# Side-chain swaps in a nanobody against a Panacea domain protein

The target was an antitoxin SocA-like Panacea domain-containing protein from an unclassified Pseudoalteromonas.

Target sequence: MGYPAKVIANAFLDKAEQAGTTLTPMKLQKLIYYAHGWYLAIKNQPLIDEYIEAWDYGPVVSSVYSEFRNFGAAPIYSRATLWDQQQQNYVVPKPKQTDCDLHSLIDAIWNSYSQYDALKLSEMTHLEGAPWHTVKKKYPDFRNVQIPNEVIFDYFSAMLPKEEVANS

Starting nanobody, numbered sequentially along the chain: QVQLVESGGGLVQAGGSLRLSCAASGFKYPIPYMAWYRQAPGKEREWVAAINLVLDFIKYADSVKGRFTISRDNAKNTVYLQMNSLKPEDTAVYYCYVFDNKSYWGQGTQVTVSA

Predicted structure:
């Protein structure tokens, strides 16, 4: 079972703050997408429990879009919130501190992708063979098509070592 | 146009060393995954070593751990395989593998280790 996408969004916003920088909504979306793709390949389980959709500028999670749409192309200075039933209030959700694998992945994704601006990350998601391109080619007349986790998994798992099964 | 060029293969006596190179050209972005595979006569192609730039790891097949070292030169988009303490069992065609949105394979370079 995965996290709400807003949890992962907040983890990256905290990462940006710690690094003395900011994230725009479009860049945040791409970091979430890459985190989800690598986690899915490594753990064979979804990182987020929401669908990723193929929008014009690349993969998007709609709940995160709605949360930060008011910033447009400007830096985000707030955090995503979710209703907490026990507290009867909105809270800023964060990953469990004990989820060491996730924290290590967040660091790796940040170190690798944060160097690119939002437009460059968008271009990378559009390249032939990438999951966004695969679904847009298959469904060229549809908007905001869901990108199946299977397509994402196949793409990212190609960048992991393939070990032979000992008894086959 | 994407191109992978392997070099550095050859004939060497057991216990010797060779260094393989794979120069990758035609890639727009830093290559996230580079690996070496090998195929011995009559056997299936097997994974040898890999470097993942995104996840920042280097991994080796058990049969080569401690003897082979993979490295890369980011400025040249080149991956290397330093092969030390070579054994006759290491005799194979060695293939460079790159993944950047899709799989690319080199044409292979022969490594022959004589007793």
């Amino acid at each position: 079972m995965g996290y709400p996408a807003k949890v992962i969004a907040n983890a990256f916003l905290d990462k940006a703050e710690q690094a003395g920088t900011t994230l725009t909504p479009m860049k945040l979306q791409k970091l979430i997408y890459y985190a989800h793709g690598w986690y899915l390949a490594i753990k064979n389980q979804p990182l987020i429990d929401e669908y990723i959709e193929a929008w014009d500028y690349g993969p998007v999670v709609s709940s995160v879009y709605s949360e930060f749409r008011n910033f447009g192309a400007a830096p985000i200075y707030s955090r995503a919130t979710l209703w907490d039933q026990q507290q009867q209030n909105y809270v800023v959700p964060k990953p469990k501190q004990t989820d060491c694998d996730l924290h290590s992945l967040i660091d790796a994704i940040w170190n690798s992708y944060s160097q690119y601006d939002a437009l460059k990350l968008s271009e990378m998601t559009h390249l032939e063979g990438a999951p966004w391109h695969t679904v847009k080619k298959k469904y060229p007349d549809f908007r905001n098509v869901q990108i199946p986790n299977e397509v994402i998994f196949d793409y990212f798992s190609a960048m992991l070592p393939k070990e032979e099964v000992a008894n086959s | 146009q994407v191109q992978l060029v392997e070099s550095g293969g050859g004939l060497v006596q057991a216990g010797g060393s060779l260094r393989l190179s794979c120069a990758a050209s035609g890639f727009k972005y830093p290559i996230p995954y580079m690996a070496w595979y090998r195929q011995a006569p009559g056997k299936e192609r097997e994974w040898v070593a890999a470097i993942n730039l995104v996840l920042d790891f280097i991994k080796y097949a058990d049969s080569v751990k401690g003897r082979f070292t993979i490295s890369r030169d980011n400025a040249k988009n080149t991956v290397y395989l330093q092969m030390n303490s070579l054994k006759p069992e290491d005799t194979a065609v060695y293939y460079c593998y790159v993944f950047d949105n899709k799989s690319y394979w080199g044409q292979g370079t022969q490594v022959t280790v004589s007793a």

Every structure and binding outcome described here was computed, not measured.

## Y29W, A50S and Y97F

When Y29W, A50S and Y97F were introduced into the starting nanobody, predicted binding declined sharply. The starting sequence remained the parent, meaning the best design so far and the one on which the next was built.

In the parent, binder Y29 in CDR1 rested against target M124, A50 in CDR2 grazed target P161, and Y97 in CDR3 formed a hydrogen bond with the backbone of target A158. The variant could not be placed reliably on the target. Phenylalanine lacks tyrosine's hydroxyl, tryptophan needs more room, and serine adds polarity, but with the swaps made together none could be singled out.

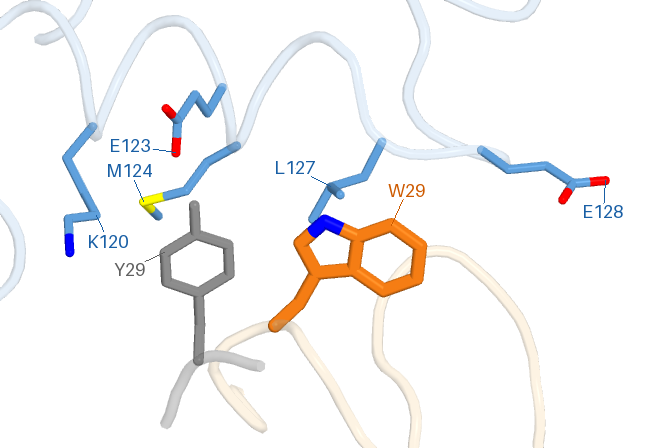
Y29W laid onto the parent's pose near target K120, E123, M124 and L127, with the old side chain gray, the new one orange and target residues blue. Throughout, dashed lines are the polar contacts of just the one model drawn; the description keeps to bonds found in a majority of the models.

## P30L, D100R and N101G

In the computational screen, P30L, D100R and N101G together were predicted to strengthen binding. This design became the parent.

In CDR1, binder P30 had only brushed target Y116, whereas L30 lay against target Y113 and Y116 and made a backbone hydrogen bond to Y116. Leucine offers a longer nonpolar side chain and the backbone NH that proline lacks. In CDR3, D100 had no consistent partner, while R100 reached target L127. N101 had touched target L127 and hydrogen-bonded to Y155, but G101 only skimmed Y155 and the E128 to A130 stretch.

Elsewhere, binder Y29 gained contact with target E123, and binder P32 and N52 with target W38. The hydrogen bonds from binder V54 to target S112 and from binder Y97 to target A158 disappeared. The added packing may have outweighed those losses, though the credit belonged to the swaps as a set.

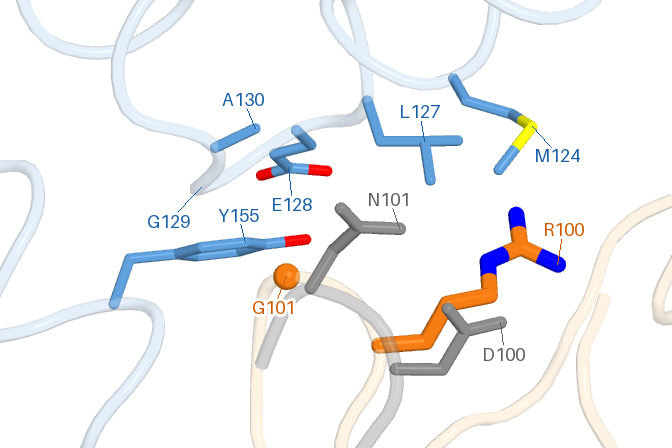
N101G and D100R beside target M124, L127, E128, G129, A130 and Y155.

## Y33E

With Y33E in place, the binder was expected to bind far less well, and the parent was kept.

Binder Y33 in CDR1 lay across target M159, L160 and P161. Glutamate kept those contacts and added a hydrogen bond to the L160 backbone, while binder A50 moved against target P161. The contacts therefore did not explain the decline. One possibility is that a charged group is a poor substitute for an aromatic ring on this nonpolar patch, since burying it means stripping away its water.

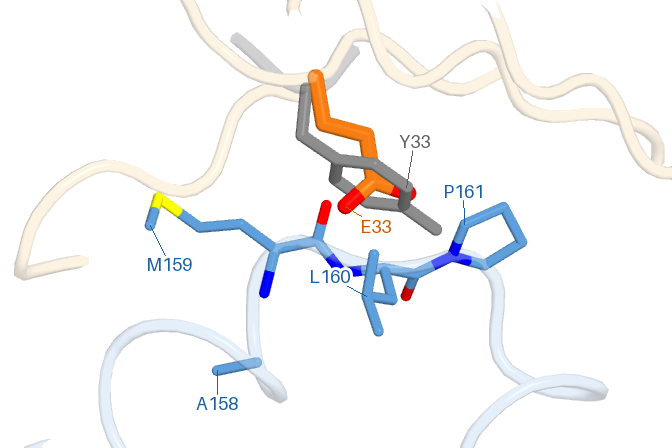
Y33E beside target A158, M159, L160 and P161.

## A50T

The A50T variant, built from the parent, was predicted to be much the weaker binder and was dropped.

Binder A50 in CDR2 sat at the edge of contact with target P161. With threonine there, no dependable bound arrangement emerged. A branched, polar side chain may not fit the space beside the proline, so light contact should not be taken as proof of spare room.

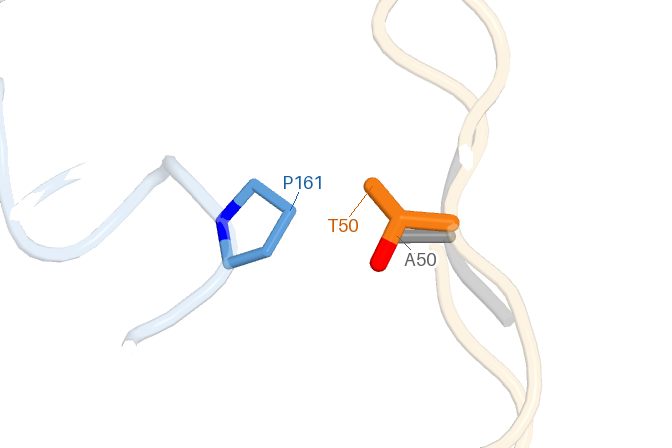
A50T beside target P161.

## L55N

L55N appeared in the predictions to impair binding severely, so the parent stood.

Binder L55 in CDR2 nestled against target W38 and I42, both nonpolar helix residues. The asparagine variant had no trustworthy placement. Asparagine is close to leucine in size, which suggests that the trouble was polarity: its amide would be poorly satisfied on this greasy surface.

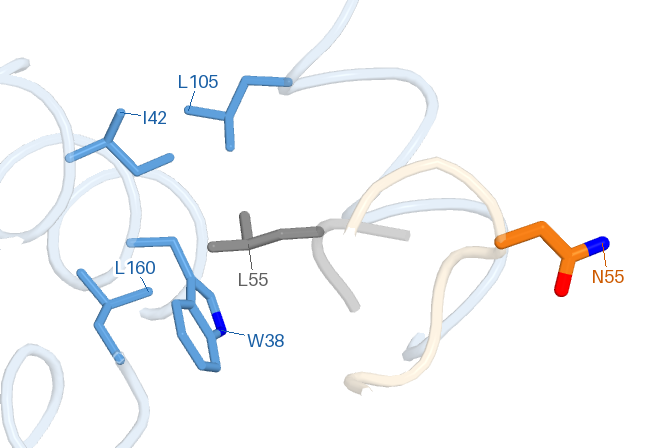
L55N laid onto the parent's pose near target W38, I42, L105 and L160.

## Y29N, L53H and G101L

When Y29N, L53H and G101L entered the parent, modelled binding fell steeply. None was retained.

Binder Y29 had been lying along target K120, E123 and M124, with a hydrogen bond to E123. L53 in CDR2 lightly touched target S112, and G101 skimmed target E128, G129, A130 and Y155. The variant's position on the target was uncertain. Removing the tyrosine ring or crowding the glycine's site could each have contributed, and histidine's role was unknown.

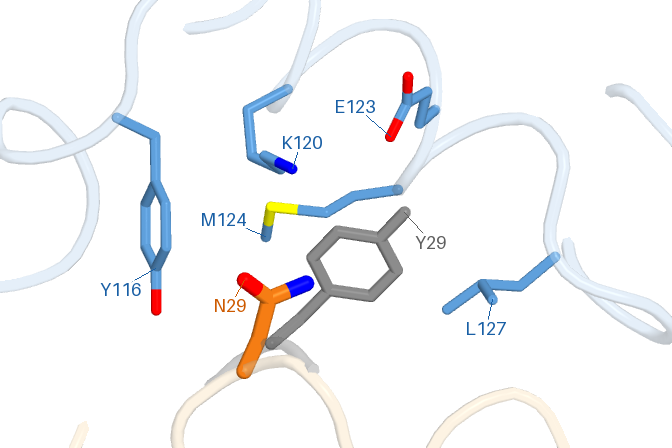
Y29N laid onto the parent's pose near target Y116, K120, E123, M124 and L127.

## G101R

The screen predicted that G101R would greatly weaken binding, and glycine stayed.

Binder G101 lay close to target Y155 and the loop from E128 to A130. Arginine might seem a natural partner for E128, yet the variant settled into no convincing complex. This part of CDR3 may have too little room for a long side chain, or may benefit from glycine's backbone freedom.

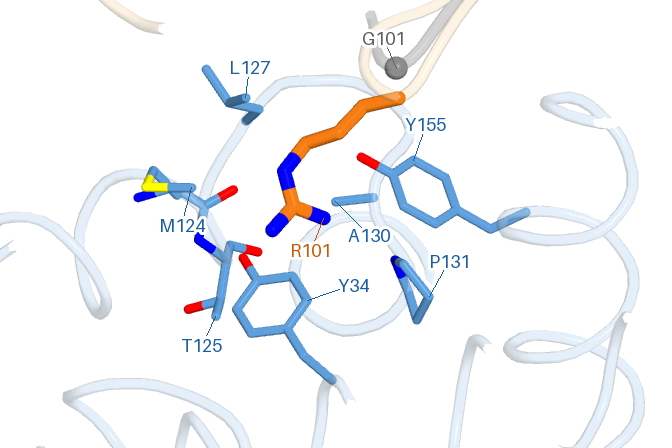
G101R laid onto the parent's pose near target M124, L127, A130, P131 and Y155.

## V54I

With V54I, the binder was predicted to hold the target far less well. The swap was discarded.

Binder V54 in CDR2 sat against target W38, S112 and Y113, and isoleucine touched the same residues. The contacts offered no explanation. The extra carbon may have strained a snug fit, and even this conservative swap carried a large predicted cost.

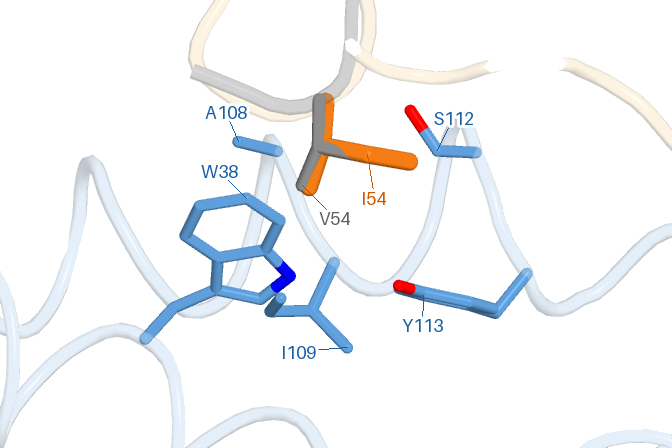
V54I beside target W38, A108, I109, S112 and Y113.

## L55F

The L55F variant was the stronger binder in the predictions and replaced the parent.

Where binder L55 had met target W38 and I42, phenylalanine kept both and extended to L105 and A108. The larger ring probably filled this nonpolar site more completely. That reading also fits the predicted loss with polar asparagine.

Its neighbours adjusted as well. Binder A50 gained contact with target P161, binder N52 with target L160, and framework residue W47 shifted from target P161 to K162. Binder V54 lost touch with target S112 and Y113.

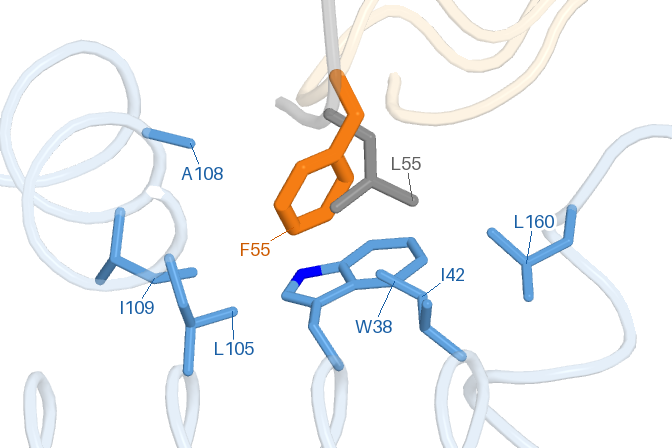
L55F beside target W38, I42, L105, A108, I109 and L160.

## Y33I

Y33I appeared to cut modelled binding drastically, leaving the L55F design as the parent.

Isoleucine kept binder position 33 against target M159 and P161 but lost L160. Binder N52 also lost target L160, while binder Y29 and L30 lost their packing with target K120 and Y116, respectively. A nonpolar side chain was thus not enough. Tyrosine's broad ring may both cover this patch and help seat the rest of CDR1.

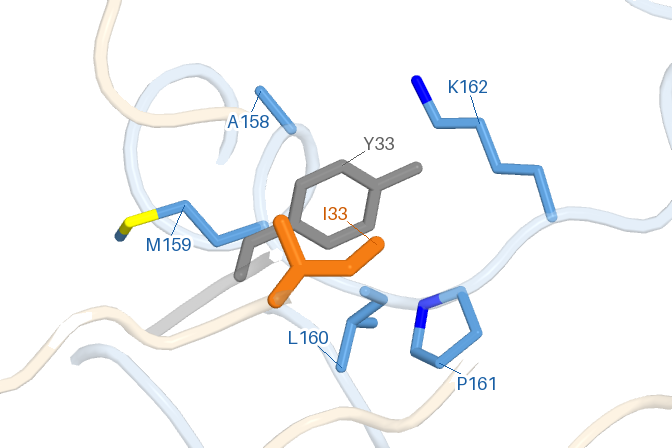
Y33I beside target A158, M159, L160, P161 and K162.

## Y33M, F55V and G101D

When Y33M, F55V and G101D were made together, predicted binding dropped heavily. The parent was unchanged.

Binder M33 reached target M159 and P161 but not L160. V55 kept only target W38, giving up I42, L105 and A108, and D101 found no lasting partner. Binder V54 regained target S112 and Y113, binder Y29 traded target Y116 for L127, and binder F57 and F99 lost target I42 and A158, respectively. Thinner nonpolar packing was a plausible cause, but each swap's share was unresolved.

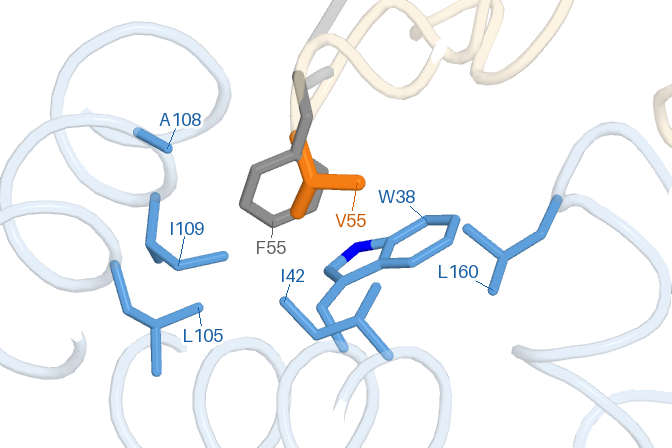
F55V beside target W38, I42, L105, A108, I109 and L160.

## R100S

In the screen, R100S was predicted to weaken binding, so arginine was kept.

Binder R100 leaned against target L127, whereas serine made no steady contact. Binder Y29 also lost target Y116, and binder W47 lost target E163. Arginine's long aliphatic stem probably supplied reach that serine, like the original aspartate, lacked. This suggests that D100R had contributed to the earlier predicted gain.

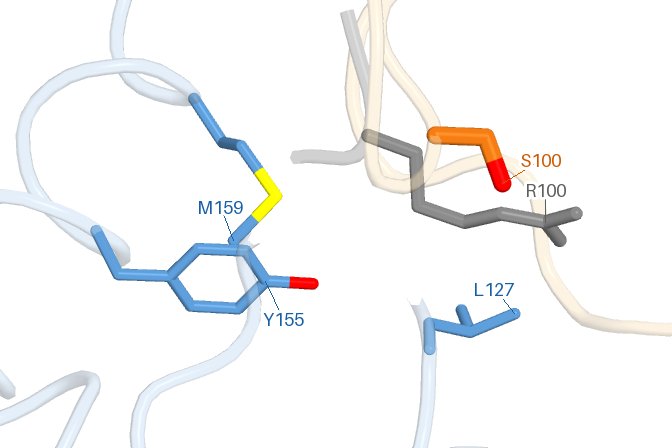
R100S beside target L127, Y155 and M159.

## Y29S, Y33T and G101D

Carrying Y29S, Y33T and G101D, the binder was expected to bind much more weakly, and the design was set aside.

Binder Y29 had spanned target Y116, K120, E123 and M124 and hydrogen-bonded to E123. Y33 had covered target M159 to P161, and G101 had lightly met target E128, G129 and Y155. No reliable complex was obtained. The design lost both rings and put an acid near target E128, any of which could have mattered.

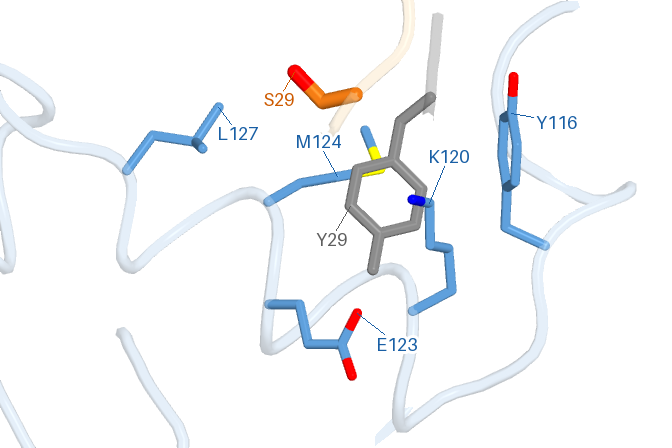
Y29S laid onto the parent's pose near target Y116, K120, E123, M124 and L127.

## F99A

Built from the parent, the F99A variant was predicted to be the stronger binder. It became the new parent.

Binder F99 in CDR3 had pressed against target A158 and M159, which alanine only grazed. However, binder R100 now reached target M159, and binder K102 met target E128 and formed a salt bridge with it. Binder W47 lost target K162 and E163, and binder N52 lost target P161. Removing the ring may have let CDR3 settle into a better position, so a residue that touches the target can still hinder its neighbours.

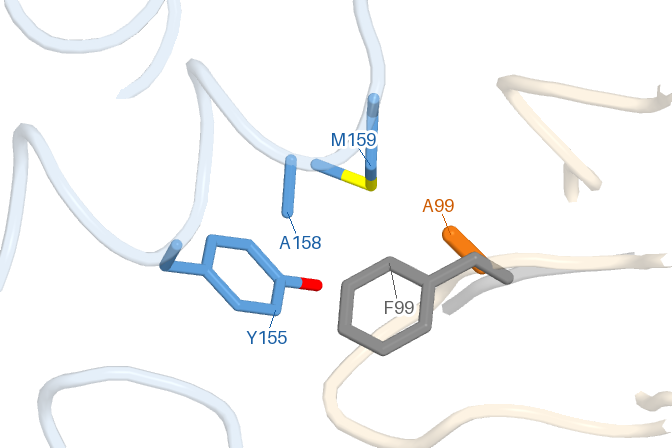
F99A beside target Y155, A158 and M159.

## P32Y

P32Y appeared, by prediction, to damage binding badly and was not carried forward.

Binder P32 in CDR1 was tucked against target W38 and M159. The tyrosine variant could not be positioned with any certainty. Its ring may have been too large for the site, and losing proline's rigidity may have changed the loop's shape.

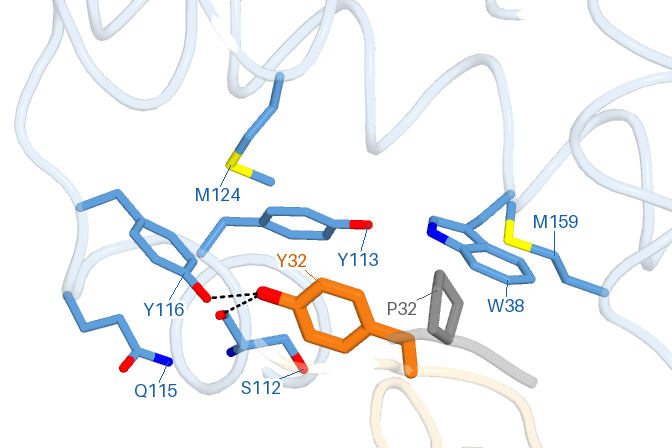
P32Y laid onto the parent's pose near target W38, S112, Y113, Y116, M124 and M159.

## Y33H

When Y33H was introduced, predicted binding declined markedly, and the parent again remained.

Histidine at binder position 33 retained target M159 but lost L160 and P161. The salt bridge between binder K28 and target E123 also vanished. Together with glutamate and isoleucine, this smaller, more polar ring suggested that the site needs both tyrosine's size and its largely nonpolar face.

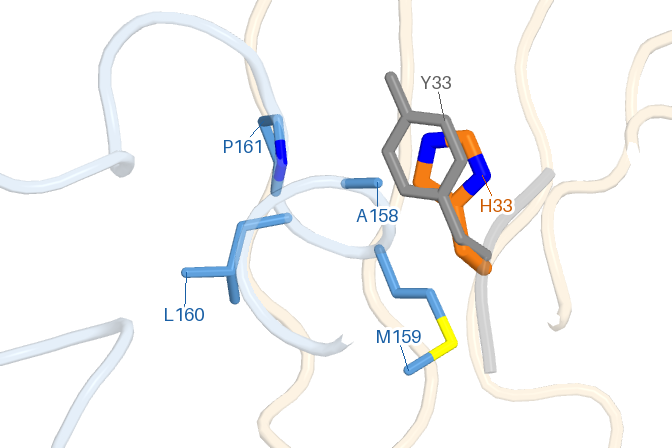
Y33H beside target A158, M159, L160 and P161.

## Y29F, N52Y and F57P

The screen predicted that Y29F, N52Y and F57P together would weaken binding greatly. The parent was retained.

The nanobody adopted a different pose. Binder F29 merely brushed target S112, having left the Y116, K120, E123 and M124 surface. In CDR2, Y52 touched target I42 and L160 but lacked N52's hydrogen bond to the M159 backbone. F57 had covered target I42, L160 and P161, while P57 only skimmed I42. Because the whole binder moved, these losses could not be traced to individual swaps.

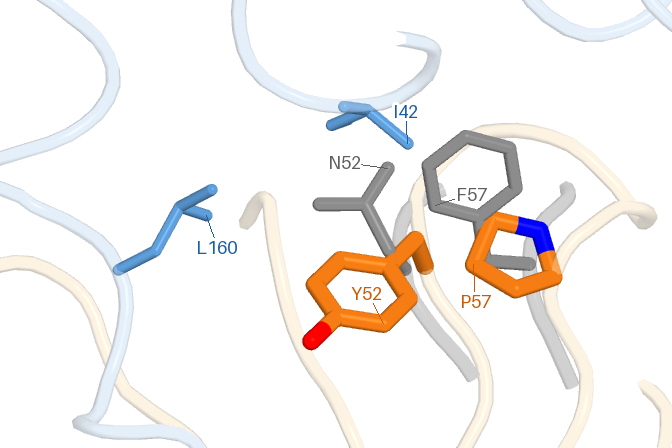
N52Y and F57P near target I42 and L160, with the old binder laid onto the new pose.

## The resulting nanobody

The best design overall carried P30L, L55F, F99A, D100R and N101G. It was predicted to bind far better than the starting nanobody, with a confidently modelled interface.

Final sequence: QVQLVESGGGLVQAGGSLRLSCAASGFKYLIPYMAWYRQAPGKEREWVAAINLVFDFIKYADSVKGRFTISRDNAKNTVYLQMNSLKPEDTAVYYCYVARGKSYWGQGTQVTVSA

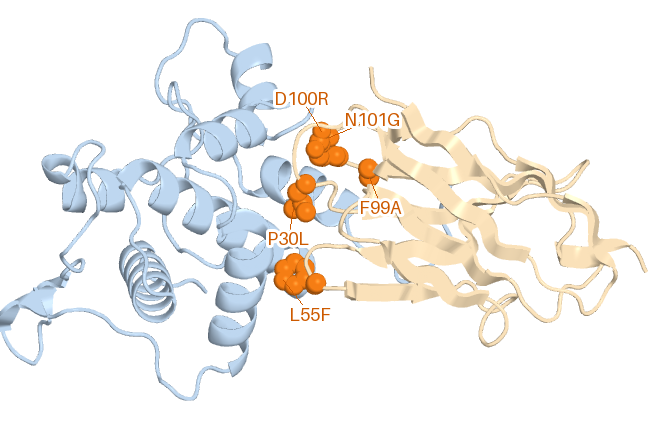
The whole final complex, with the target pale blue, the binder pale orange and side chains that differ from the start as orange spheres.

## What the predictions favored

The predictions favored broad nonpolar coverage of two target patches. Around target W38, I42, L105 and A108, binder position 55 did best with a large aromatic side chain, supported by compact V54 and P32 against W38. Along target M159 to P161, position 33 did best as tyrosine and position 50 as small alanine. Binder N52 supplied a hydrogen bond to the M159 backbone, and F57 linked the patches.

In CDR1, the favored design had L30 against target Y113 and Y116, and Y29 along the face from Y116 to M124, although neither position was varied alone. In CDR3, the predictions favored small residues at 99 and 101 flanking a long arginine that reached target L127 and M159. Binder lysines 28, 59 and 102 paired with target E123, E163 and E128, respectively, but were never swapped.

The predictions argued against polar or smaller residues at binder positions 33 and 55, shortening R100, and adding bulk at 32, 50, 54 or 101.